The target is an archaeal protein containing a polymerase beta nucleotidyltransferase domain. Its binding site is a mostly helical surface where exposed hydrophobic side chains lie among charged and polar ones, and the binder is a nanobody. All structures and effects on binding described here come from computer prediction, not laboratory testing.

Target sequence: MNDSNYLNEIKKDLKKLDEFWVVVYGSVLSNYYIPHKSDIDIAIITQKREKTSNILIWENTWGAFSESLDIKIFELLPLSIKIEVIGNYQVIFGNPLEISEYFYHYRAIWKDMVHRIESNRFKNIEEKITLLEQREK

Starting binder: QLQLVESGGGLVQAGGSMRLSCAASGSIDDVLMGWHRQAPGKQRELVAAIIDDKIYYDDSVKGRFTISRDNTKNTVYLQMNSLKVEDTAVYYCARVELKGYWPKKYWGQGTQVTVSS

Predicted complex (target, then binder):
């Protein structure tokens, strides 16, 4: 699939974010992408652990970009959504190898959580949610 | 469900001062509170924000505007000094919190600030 014109326009539109790692993900990378009907999912990777710093960065992006760009901060995403990003993405800004290494840690955490959930017996959604939020075995 | 109500806007001469208030119906602890503005024909833009010990100002207002909050009254303020005609806009209070999976943003109704020459 040859969508280089859209990606080049995305890169130009996102130039203000070139100090961060930036990836596209979601339907824009699939054969089912519908130009002008689908939002383009963007994740900014800040590499900051502080939630407050990440919220401020996110707030500062509001209104700065086209409404067709759905901008998220990777570090603020729930783990399950982080895994969706990691599973299929394209780099706009940043070193692909360094981004891949950064993503590896989240993939390892997810594999451990899935293993714990599959090995535990539970009767309701509440127990399952608790396990996902750092419960043992 | 959460409500944000702005007040304090109006007409002011260039060089003047004005204080905006934003009262929240719930706690403002541990969330980002911010002021955005939208001038006629322009996109809404972040003017100032406060979260914990961090404060942000847009370069166009730095040194002239001061954001502050009173957590006991669940209220955030924007003190605007040395006002310019280009500060004319509708000013919106915003609240950003992480709840469950996603950050949630809440907006007030806006208050008009008009700066006359």
């Amino acid at each position: 699939m040859n969508d280089s014109n859209y990606l080049n326009e995305i890169k130009k539109d996102l130039k203000k974010l070139d100090e961060f790692w930036v990836v596209v993900y979601g339907s824009v990378l699939s054969n089912y992408y519908i130009p002008h009907k689908s939002d383009i999912d963007i994740a900014i990777i800040t590499q900051k652990r502080e939630k407050t710093s990440n919220i401020l960065i996110w707030e500062n992006t509001w209104g700065a970009f086209s409404e067709s760009l759905d901008i998220k901060i990777f570090e603020l995403l729930p783990l399950s959504i982080k895994i969706e990003v990691i599973g299929n993405y394209q780099v706009i800004f940043g070193n692909p190898l360094e981004i891949s290494e950064y993503f590896y840690h989240y993939r390892a955490i997810w594999k451990d959580m899935v293993h714990r959930i599959e090995s535990n017996r539970f009767k309701n959604i509440e127990e399952k949610i608790t396990l996902l939020e750092q419960r043992e075995k | 469900q959460l409500q944000l109500v702005e007040s304090g806007g109006g007409l002011v001469q260039a060089g003047g001062s004005m204080r905006l208030s934003c009262a929240a119906s719930g706690s403002i602890d541990d969330v980002l509170m911010g002021w955005h503005r939208q001038a006629p024909g322009k996109q809404r833009e972040l003017v100032a924000a406060i979260i914990d010990d961090k404060i942000y100002y847009d370069d166009s207002v730095k040194g002239r505007f001061t954001i502050s909050r009173d957590n006991t009254k669940n209220t955030v303020y924007l003190q605007m000094n040395s006002l310019k005609v280009e500060d004319t806009a509708v000013y919106y209070c915003a609240r950003v919190e992480l709840k469950g999976y996603w950050p949630k943003k809440y907006w007030g109704q806006g208050t008009q600030v008009t700066v006359s020459s």

Numbering is sequential along each chain, not by an antibody scheme. Substitutions are always in the binder, here in its three binding loops (CDR1 to CDR3). The starting design is the first running best.

## Variant 1

Q: In CDR2, Ile51 touches target Thr52, and Tyr56 hydrogen-bonds to target Asn60. Suppose Ile51 to Leu and Tyr56 to Met are introduced. What happens to binding?

A: It probably weakens greatly, and no reliable pose emerges. Losing tyrosine's ring and hydroxyl may contribute, but neither substitution is tested alone.

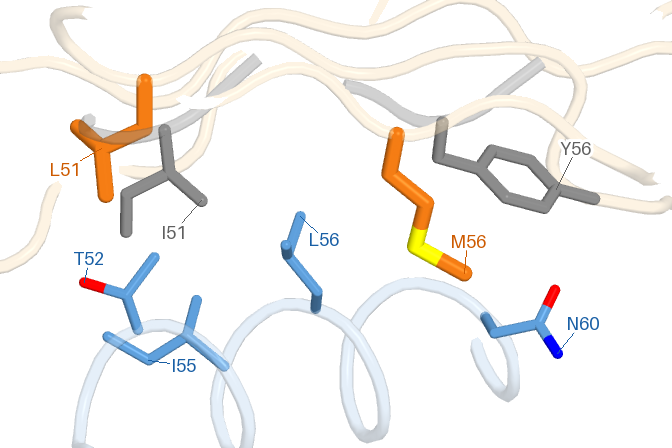
Tyr56 to Met and Ile51 to Leu, with old side chains gray, new ones orange, and target Thr52, Ile55, Leu56 and Asn60 blue. The close-ups each come from a single predicted structure, whose polar contacts are dashed; the text goes by what most predictions agree on, which may be fewer bonds.

## Variant 2

Q: CDR1's Leu32 rests on target Ile55, Leu56 and Glu59. Lys54 in CDR2 forms a salt bridge with target Glu50, Tyr56 bonds to target Asn60, and CDR3's Ala94 grazes target Glu59. Might Leu32 to Asn, Lys54 to His, Tyr56 to Leu and Ala94 to Tyr give poorer binding?

A: Yes, much poorer binding is expected. The pose is uncertain, though polar asparagine plausibly suits the hydrophobic patch less than leucine does.

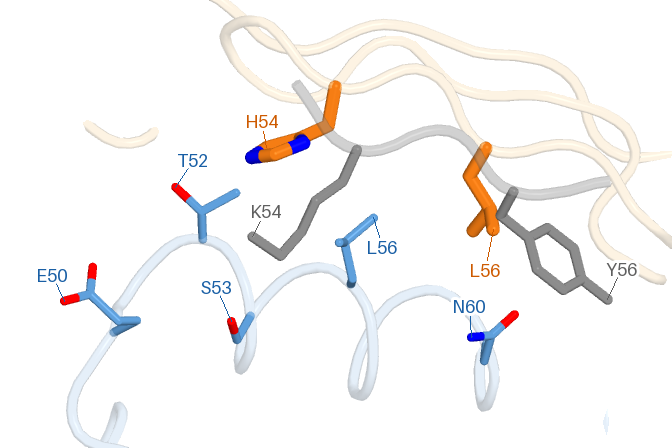
Lys54 to His and Tyr56 to Leu near target Glu50, Leu56 and Asn60.

## Variant 3

Q: In CDR2, Asp52 grazes target Thr52, and Lys54 pairs with target Glu50. Where does Asp52 to Glu with Lys54 to Leu land relative to the running best?

A: Below it, as predicted. Leucine cannot form the salt bridge, but without a dependable pose the cause stays open.

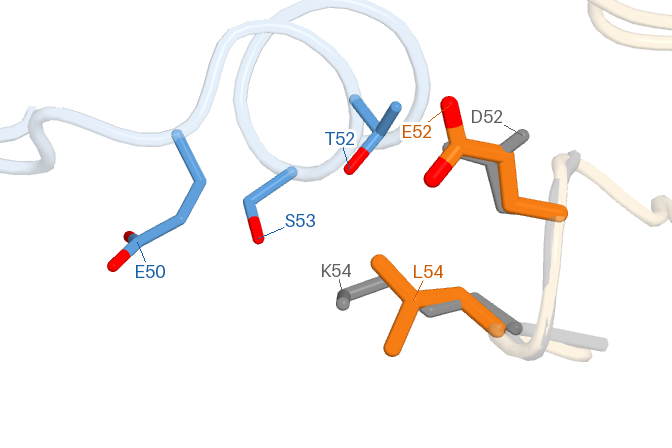
Lys54 to Leu and Asp52 to Glu near target Glu50, Thr52 and Ser53.

## Variant 4

Q: In CDR3, Gly100 has no lasting contact, while Lys105 pairs with target Glu59 and touches target Trp62. Do Gly100 to Asp and Lys105 to Arg make a poorer binder?

A: No, a better one is predicted, and both substitutions carry forward. Arg105 keeps the salt bridge and lies against target Trp58, Glu59 and Trp62, while binder Val96 also reaches Glu59. Arginine's broad, flat tip may suit the tryptophans, although Asp100, still without a partner, could contribute indirectly.

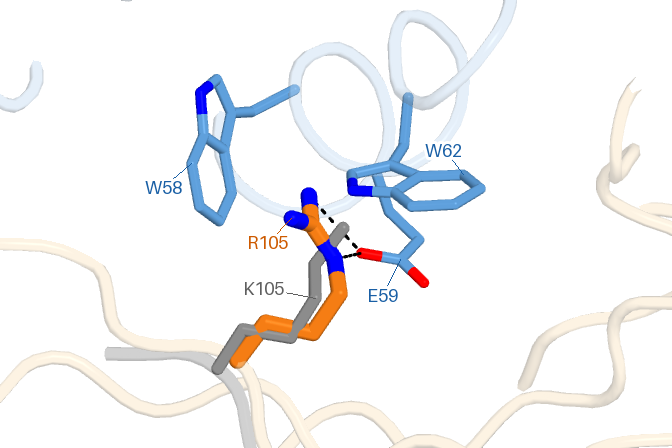
Lys105 to Arg beside target Trp58, Glu59 and Trp62.

## Variant 5

Q: Tyr56 now touches target Leu56 and Asn60. In CDR3, Val96 meets target Ile55, Trp58 and Glu59; Leu98 meets target Lys51, Ile55 and Leu76; and Pro103 meets target Trp58. Suppose Tyr56 to Ile, Val96 to Met, Leu98 to Glu and Pro103 to Gln are introduced. What follows?

A: Binding probably weakens greatly. Glu98 gains a salt bridge to target Lys51, but Met96 keeps only target Trp58, and Gln103 shifts to target Lys72. Lost hydrophobic cover may outweigh the new charge pair.

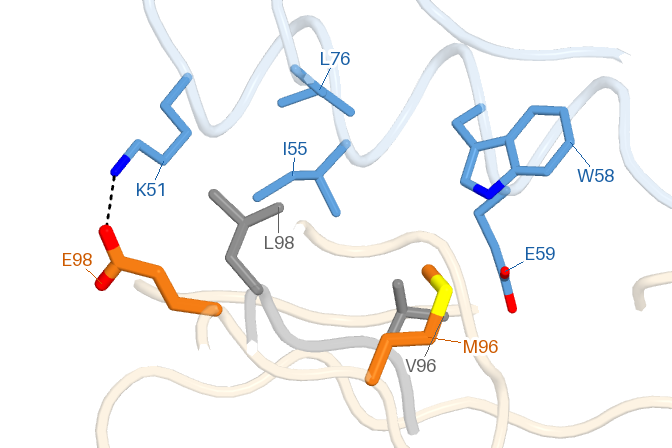
Val96 to Met and Leu98 to Glu near target Lys51, Ile55, Trp58 and Leu76.

## Variant 6

Q: Ile51 touches target Thr52 and Ile55, Tyr56 meets target Leu56 and Asn60, Leu98 reaches target Leu76, and Arg105 pairs with target Glu59. Might Ile51 to Met, Tyr56 to Trp, Leu98 to Ile and Arg105 to Lys reduce binding?

A: Yes, a large loss is expected. No trustworthy pose is available to show which substitution matters.

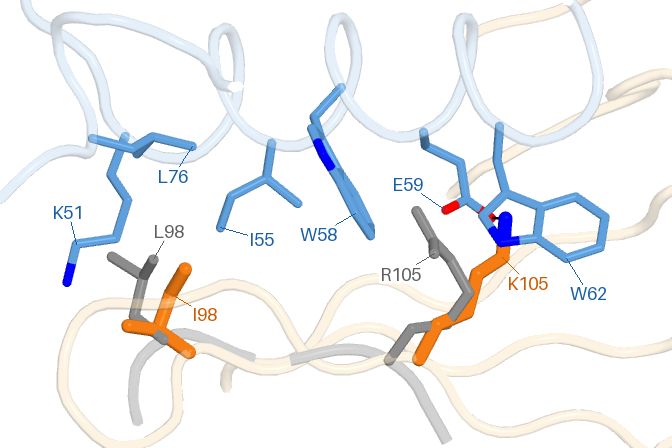
Arg105 to Lys and Leu98 to Ile near target Ile55, Glu59, Trp62 and Leu76.

## Variant 7

Q: Ile51 sits against target Thr52 and Ile55, and Pro103 against target Trp58. Where does Ile51 to Phe with Pro103 to Phe land?

A: About on par in the prediction, so the running best stays. Phe103 reaches target Lys51, Ile55 and Leu76 instead of Trp58, while Phe51 keeps only target Thr52. Gains and losses may cancel.

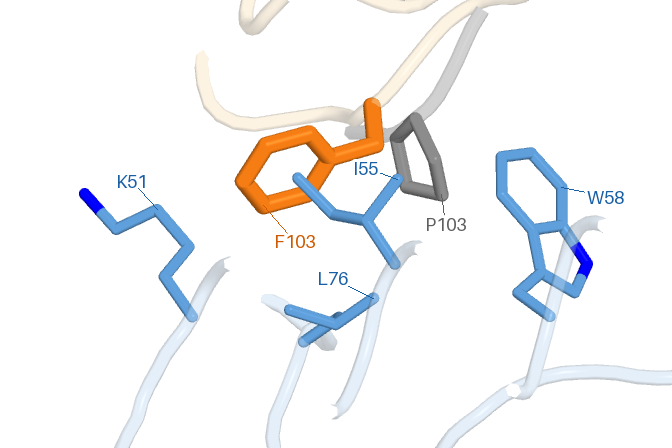
Pro103 to Phe among target Lys51, Ile55, Trp58 and Leu76.

## Variant 8

Q: Leu32 covers target Ile55, Leu56 and Glu59, while CDR3's Tyr101 touches target Thr130 and hydrogen-bonds to target Gln134. Do Leu32 to Ile and Tyr101 to Asn make a poorer binder?

A: Yes, a far poorer one is predicted, with no settled pose. Isoleucine's branching near the backbone may fit badly, or the aromatic ring may be missed.

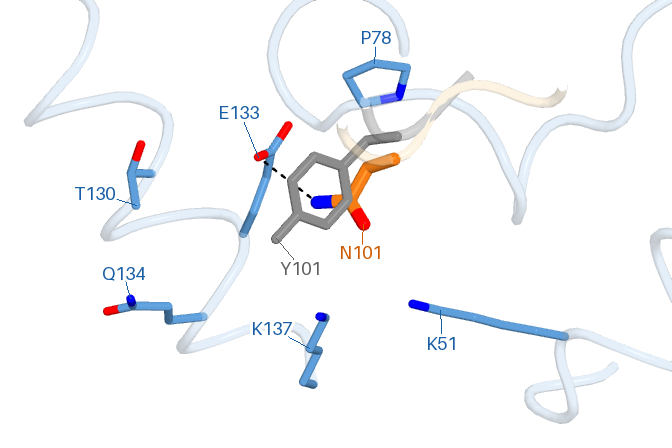
Tyr101 to Asn near target Pro78, Thr130 and Gln134.

## Variant 9

Q: Tyr101 contacts target Thr130 and Gln134, and Pro103 contacts target Trp58. Suppose Tyr101 to Asp and Pro103 to Arg are introduced. How does binding respond?

A: It probably weakens. Asp101 touches target Pro78, and Arg103 hydrogen-bonds to the backbone of target Trp58. However, binder Tyr56 and Val96 lose target Leu56 and Ile55 respectively, suggesting a cost in hydrophobic packing.

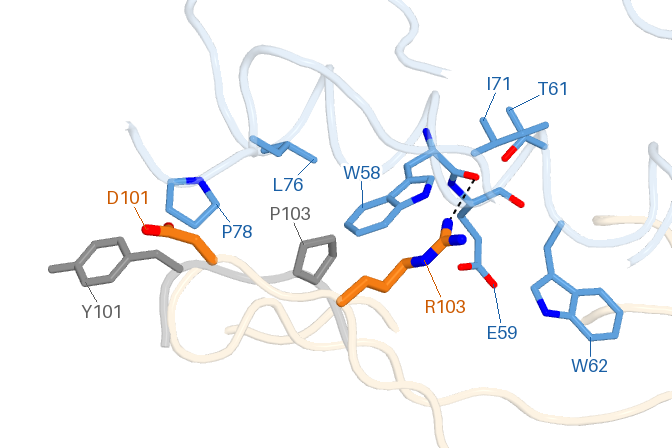
Tyr101 to Asp and Pro103 to Arg near target Trp58 and Pro78.

## Variant 10

Q: Ile51 meets target Thr52 and Ile55, while CDR3's Lys104 brushes target Trp58. Might Ile51 to Ser with Lys104 to Val bind more poorly?

A: Yes, poorer binding is expected. Ser51 hardly reaches target Thr52, and Val104 has no stable contact. Lost packing may be responsible, along with repulsion as binder Asp53 nears target Glu50.

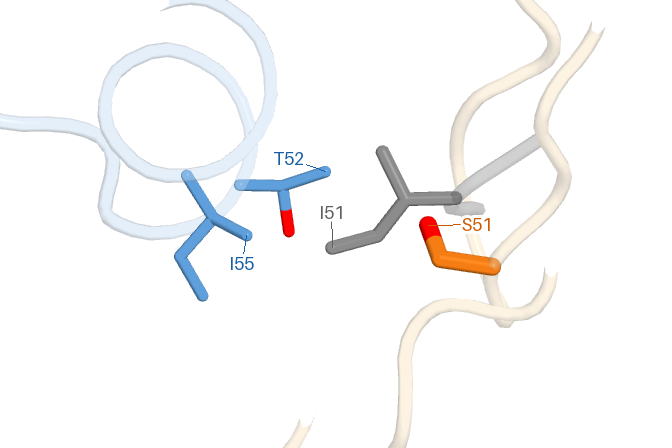
Ile51 to Ser beside target Thr52 and Ile55.

## Variant 11

Q: Lys54 pairs with target Glu50, hydrogen-bonds to target Thr52 and touches target Ser53. Leu98 meets target Lys51, Ile55 and Leu76. Where does Lys54 to Asp with Leu98 to Ile land?

A: Far below the running best in predicted binding. Asp54 only grazes target Thr52, and Ile98 misses target Leu76. Both losses may matter, as may placing a negative charge near target Glu50.

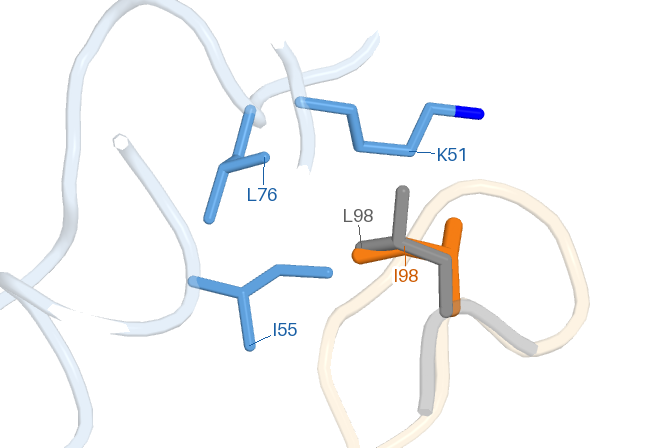
Leu98 to Ile beside target Lys51, Ile55 and Leu76.

## Variant 12

Q: Asp52 skims target Thr52, and Pro103 touches only target Trp58. Do Asp52 to Glu and Pro103 to Leu make a poorer binder?

A: No, a better one is predicted, and it becomes the running best. Glu52 rests on target Thr52, while Leu103 spans target Ile55, Trp58 and Leu76. Leucine plausibly fills this hydrophobic patch more fully, though the two effects cannot be separated.

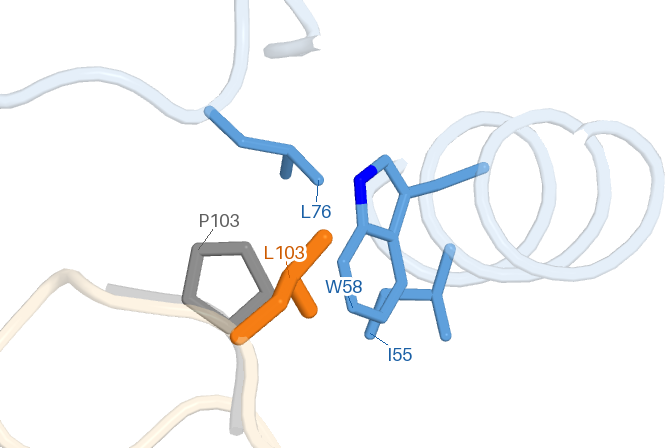
Pro103 to Leu among target Ile55, Trp58 and Leu76.

## Variant 13

Q: Leu32 and Val96 both contact target Ile55 and Glu59, CDR2's Ala49 grazes target Leu56, and Glu52 touches target Thr52. Suppose Leu32 to Ile, Ala49 to Val, Glu52 to Thr and Val96 to Tyr are introduced. What happens?

A: Binding probably falls sharply. Extra bulk at binder positions 49 and 96 could crowd the helix, but the pose is too uncertain to tell.

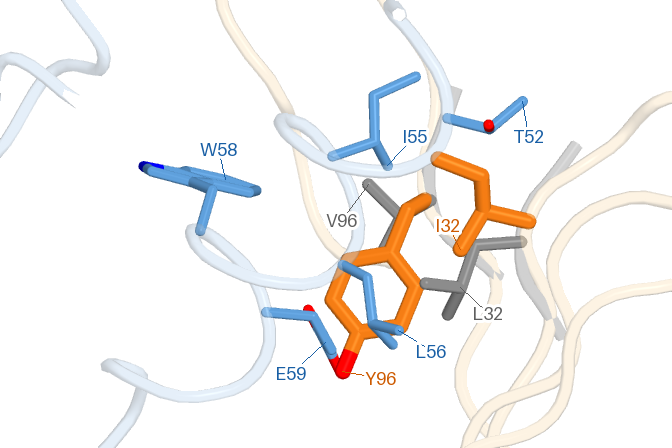
Val96 to Tyr and Leu32 to Ile, overlaid on the earlier design's pose, near target Ile55, Leu56, Trp58 and Glu59.

## Variant 14

Q: Lys54 pairs with target Glu50, and CDR3's Trp102 touches target Lys72, Leu77 and Ile81. Lys104 has no regular partner, and Arg105 engages target Trp58, Glu59 and Trp62. Might Lys54 to Leu, Trp102 to Ile, Lys104 to Arg and Arg105 to Lys weaken binding?

A: No, better binding is expected, and all four carry forward. Leu54 touches target Thr52 and Ser53, while Lys105 retains target Glu59 and Trp62. Ile102 and Arg104 make no lasting contact. With contacts mostly lost, they do not explain the gain.

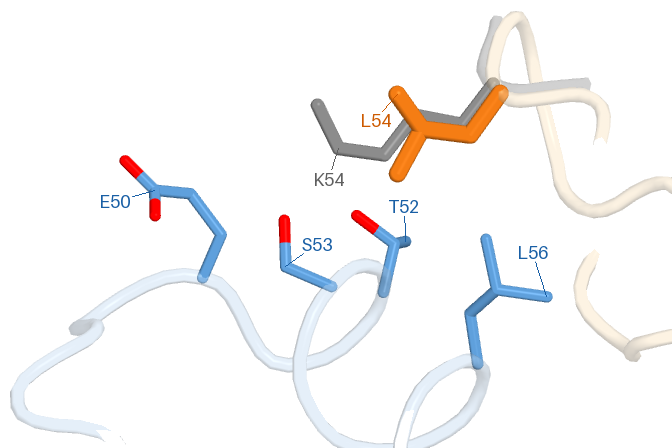
Lys54 to Leu near target Glu50, Thr52, Ser53 and Leu56.

## Variant 15

Q: Ile51 touches target Thr52 and Ile55, while Lys105 pairs with target Glu59 and leans on target Trp62. Where does Ile51 to Leu with Lys105 to Thr land?

A: It is predicted to fall far below the running best. Leu51 keeps the same partners, whereas Thr105 trades the salt bridge for a hydrogen bond and loses target Trp62. This suggests that length and charge matter there, without clearing Leu51.

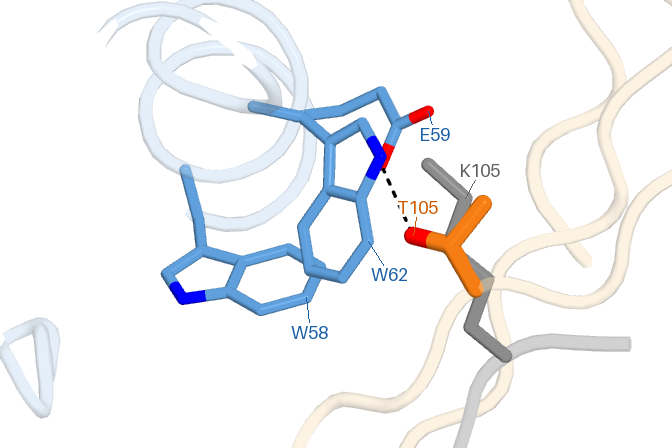
Lys105 to Thr beside target Trp58, Glu59 and Trp62.

## Variant 16

Q: Glu52 touches target Thr52, and Leu54 touches target Thr52 and Ser53. Do Glu52 to Gln and Leu54 to Tyr make a poorer binder?

A: Yes, a poorer one is predicted. Both still reach target Thr52, and Tyr54 hydrogen-bonds to target Ser53, so the contacts offer no clear reason.

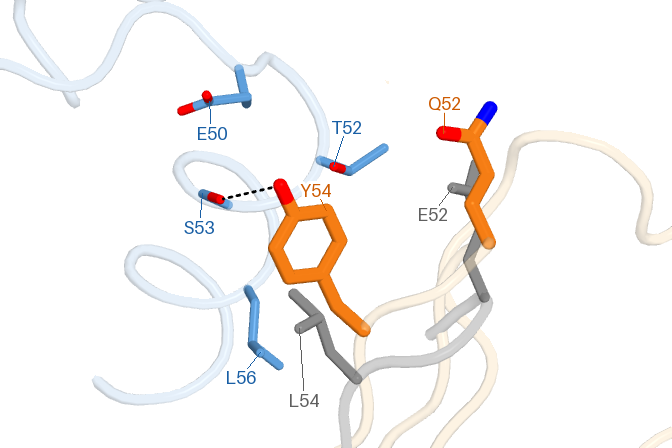
Leu54 to Tyr and Glu52 to Gln near target Thr52 and Ser53.

## Variant 17

Q: Ile51 meets target Thr52 and Ile55, and Leu98 meets target Lys51. Leu103 spans target Ile55, Trp58 and Leu76, while Lys105 pairs with target Glu59. Suppose Ile51 to Val, Leu98 to Val, Leu103 to Pro and Lys105 to Ile are introduced. What happens to binding?

A: It probably weakens greatly. Val98 gains target Ile55 but Val51 loses it, Pro103 keeps only target Trp58, and Ile105 touches target Trp58 and Trp62 without a salt bridge. The lost charge pair and reduced reach may both contribute.

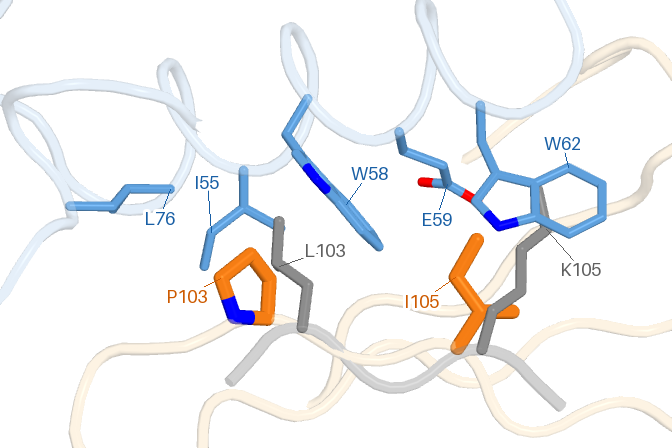
Lys105 to Ile and Leu103 to Pro near target Trp58, Glu59, Trp62 and Leu76.

## The overall best

Variant 14 is the best design, predicted to bind far better than the start, with moderate confidence in its interface. It carries Asp52 to Glu, Lys54 to Leu, Gly100 to Asp, Trp102 to Ile, Pro103 to Leu and Lys104 to Arg.

Final binder: QLQLVESGGGLVQAGGSMRLSCAASGSIDDVLMGWHRQAPGKQRELVAAIIEDLIYYDDSVKGRFTISRDNTKNTVYLQMNSLKVEDTAVYYCARVELKDYILRKYWGQGTQVTVSS

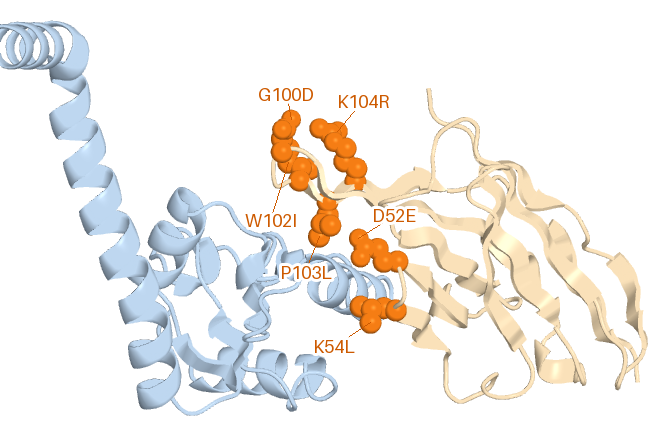
The final complex, with the target pale blue, the binder pale orange and side chains that differ from the start as orange spheres.

## What the target wants

The predictions favor hydrophobic cover over target Ile55, Leu56, Trp58 and Leu76, supplied by binder Leu32, Ile51, Tyr56, Val96 and Leu103, with Leu98 alongside. They also favor a long, positive lysine or arginine at binder position 105, pairing with target Glu59 and lying against target Trp62. Binder framework residues His36, Arg44 and Trp107 also touch that tryptophan but are never varied. Near target Thr52, binder Glu52 and Leu54 suit the final design although the same pair fares worse earlier, so context matters.

Because substitutions always come in groups, the cautions are inferences. The predictions disfavor variants that put polar side chains on the hydrophobic patch, bring negative charge near target Glu50, or remove the positive charge at binder position 105. Even conservative swaps at binder Leu32, Ile51 and Leu98 appear only in variants predicted to be much weaker, so those shapes are best kept.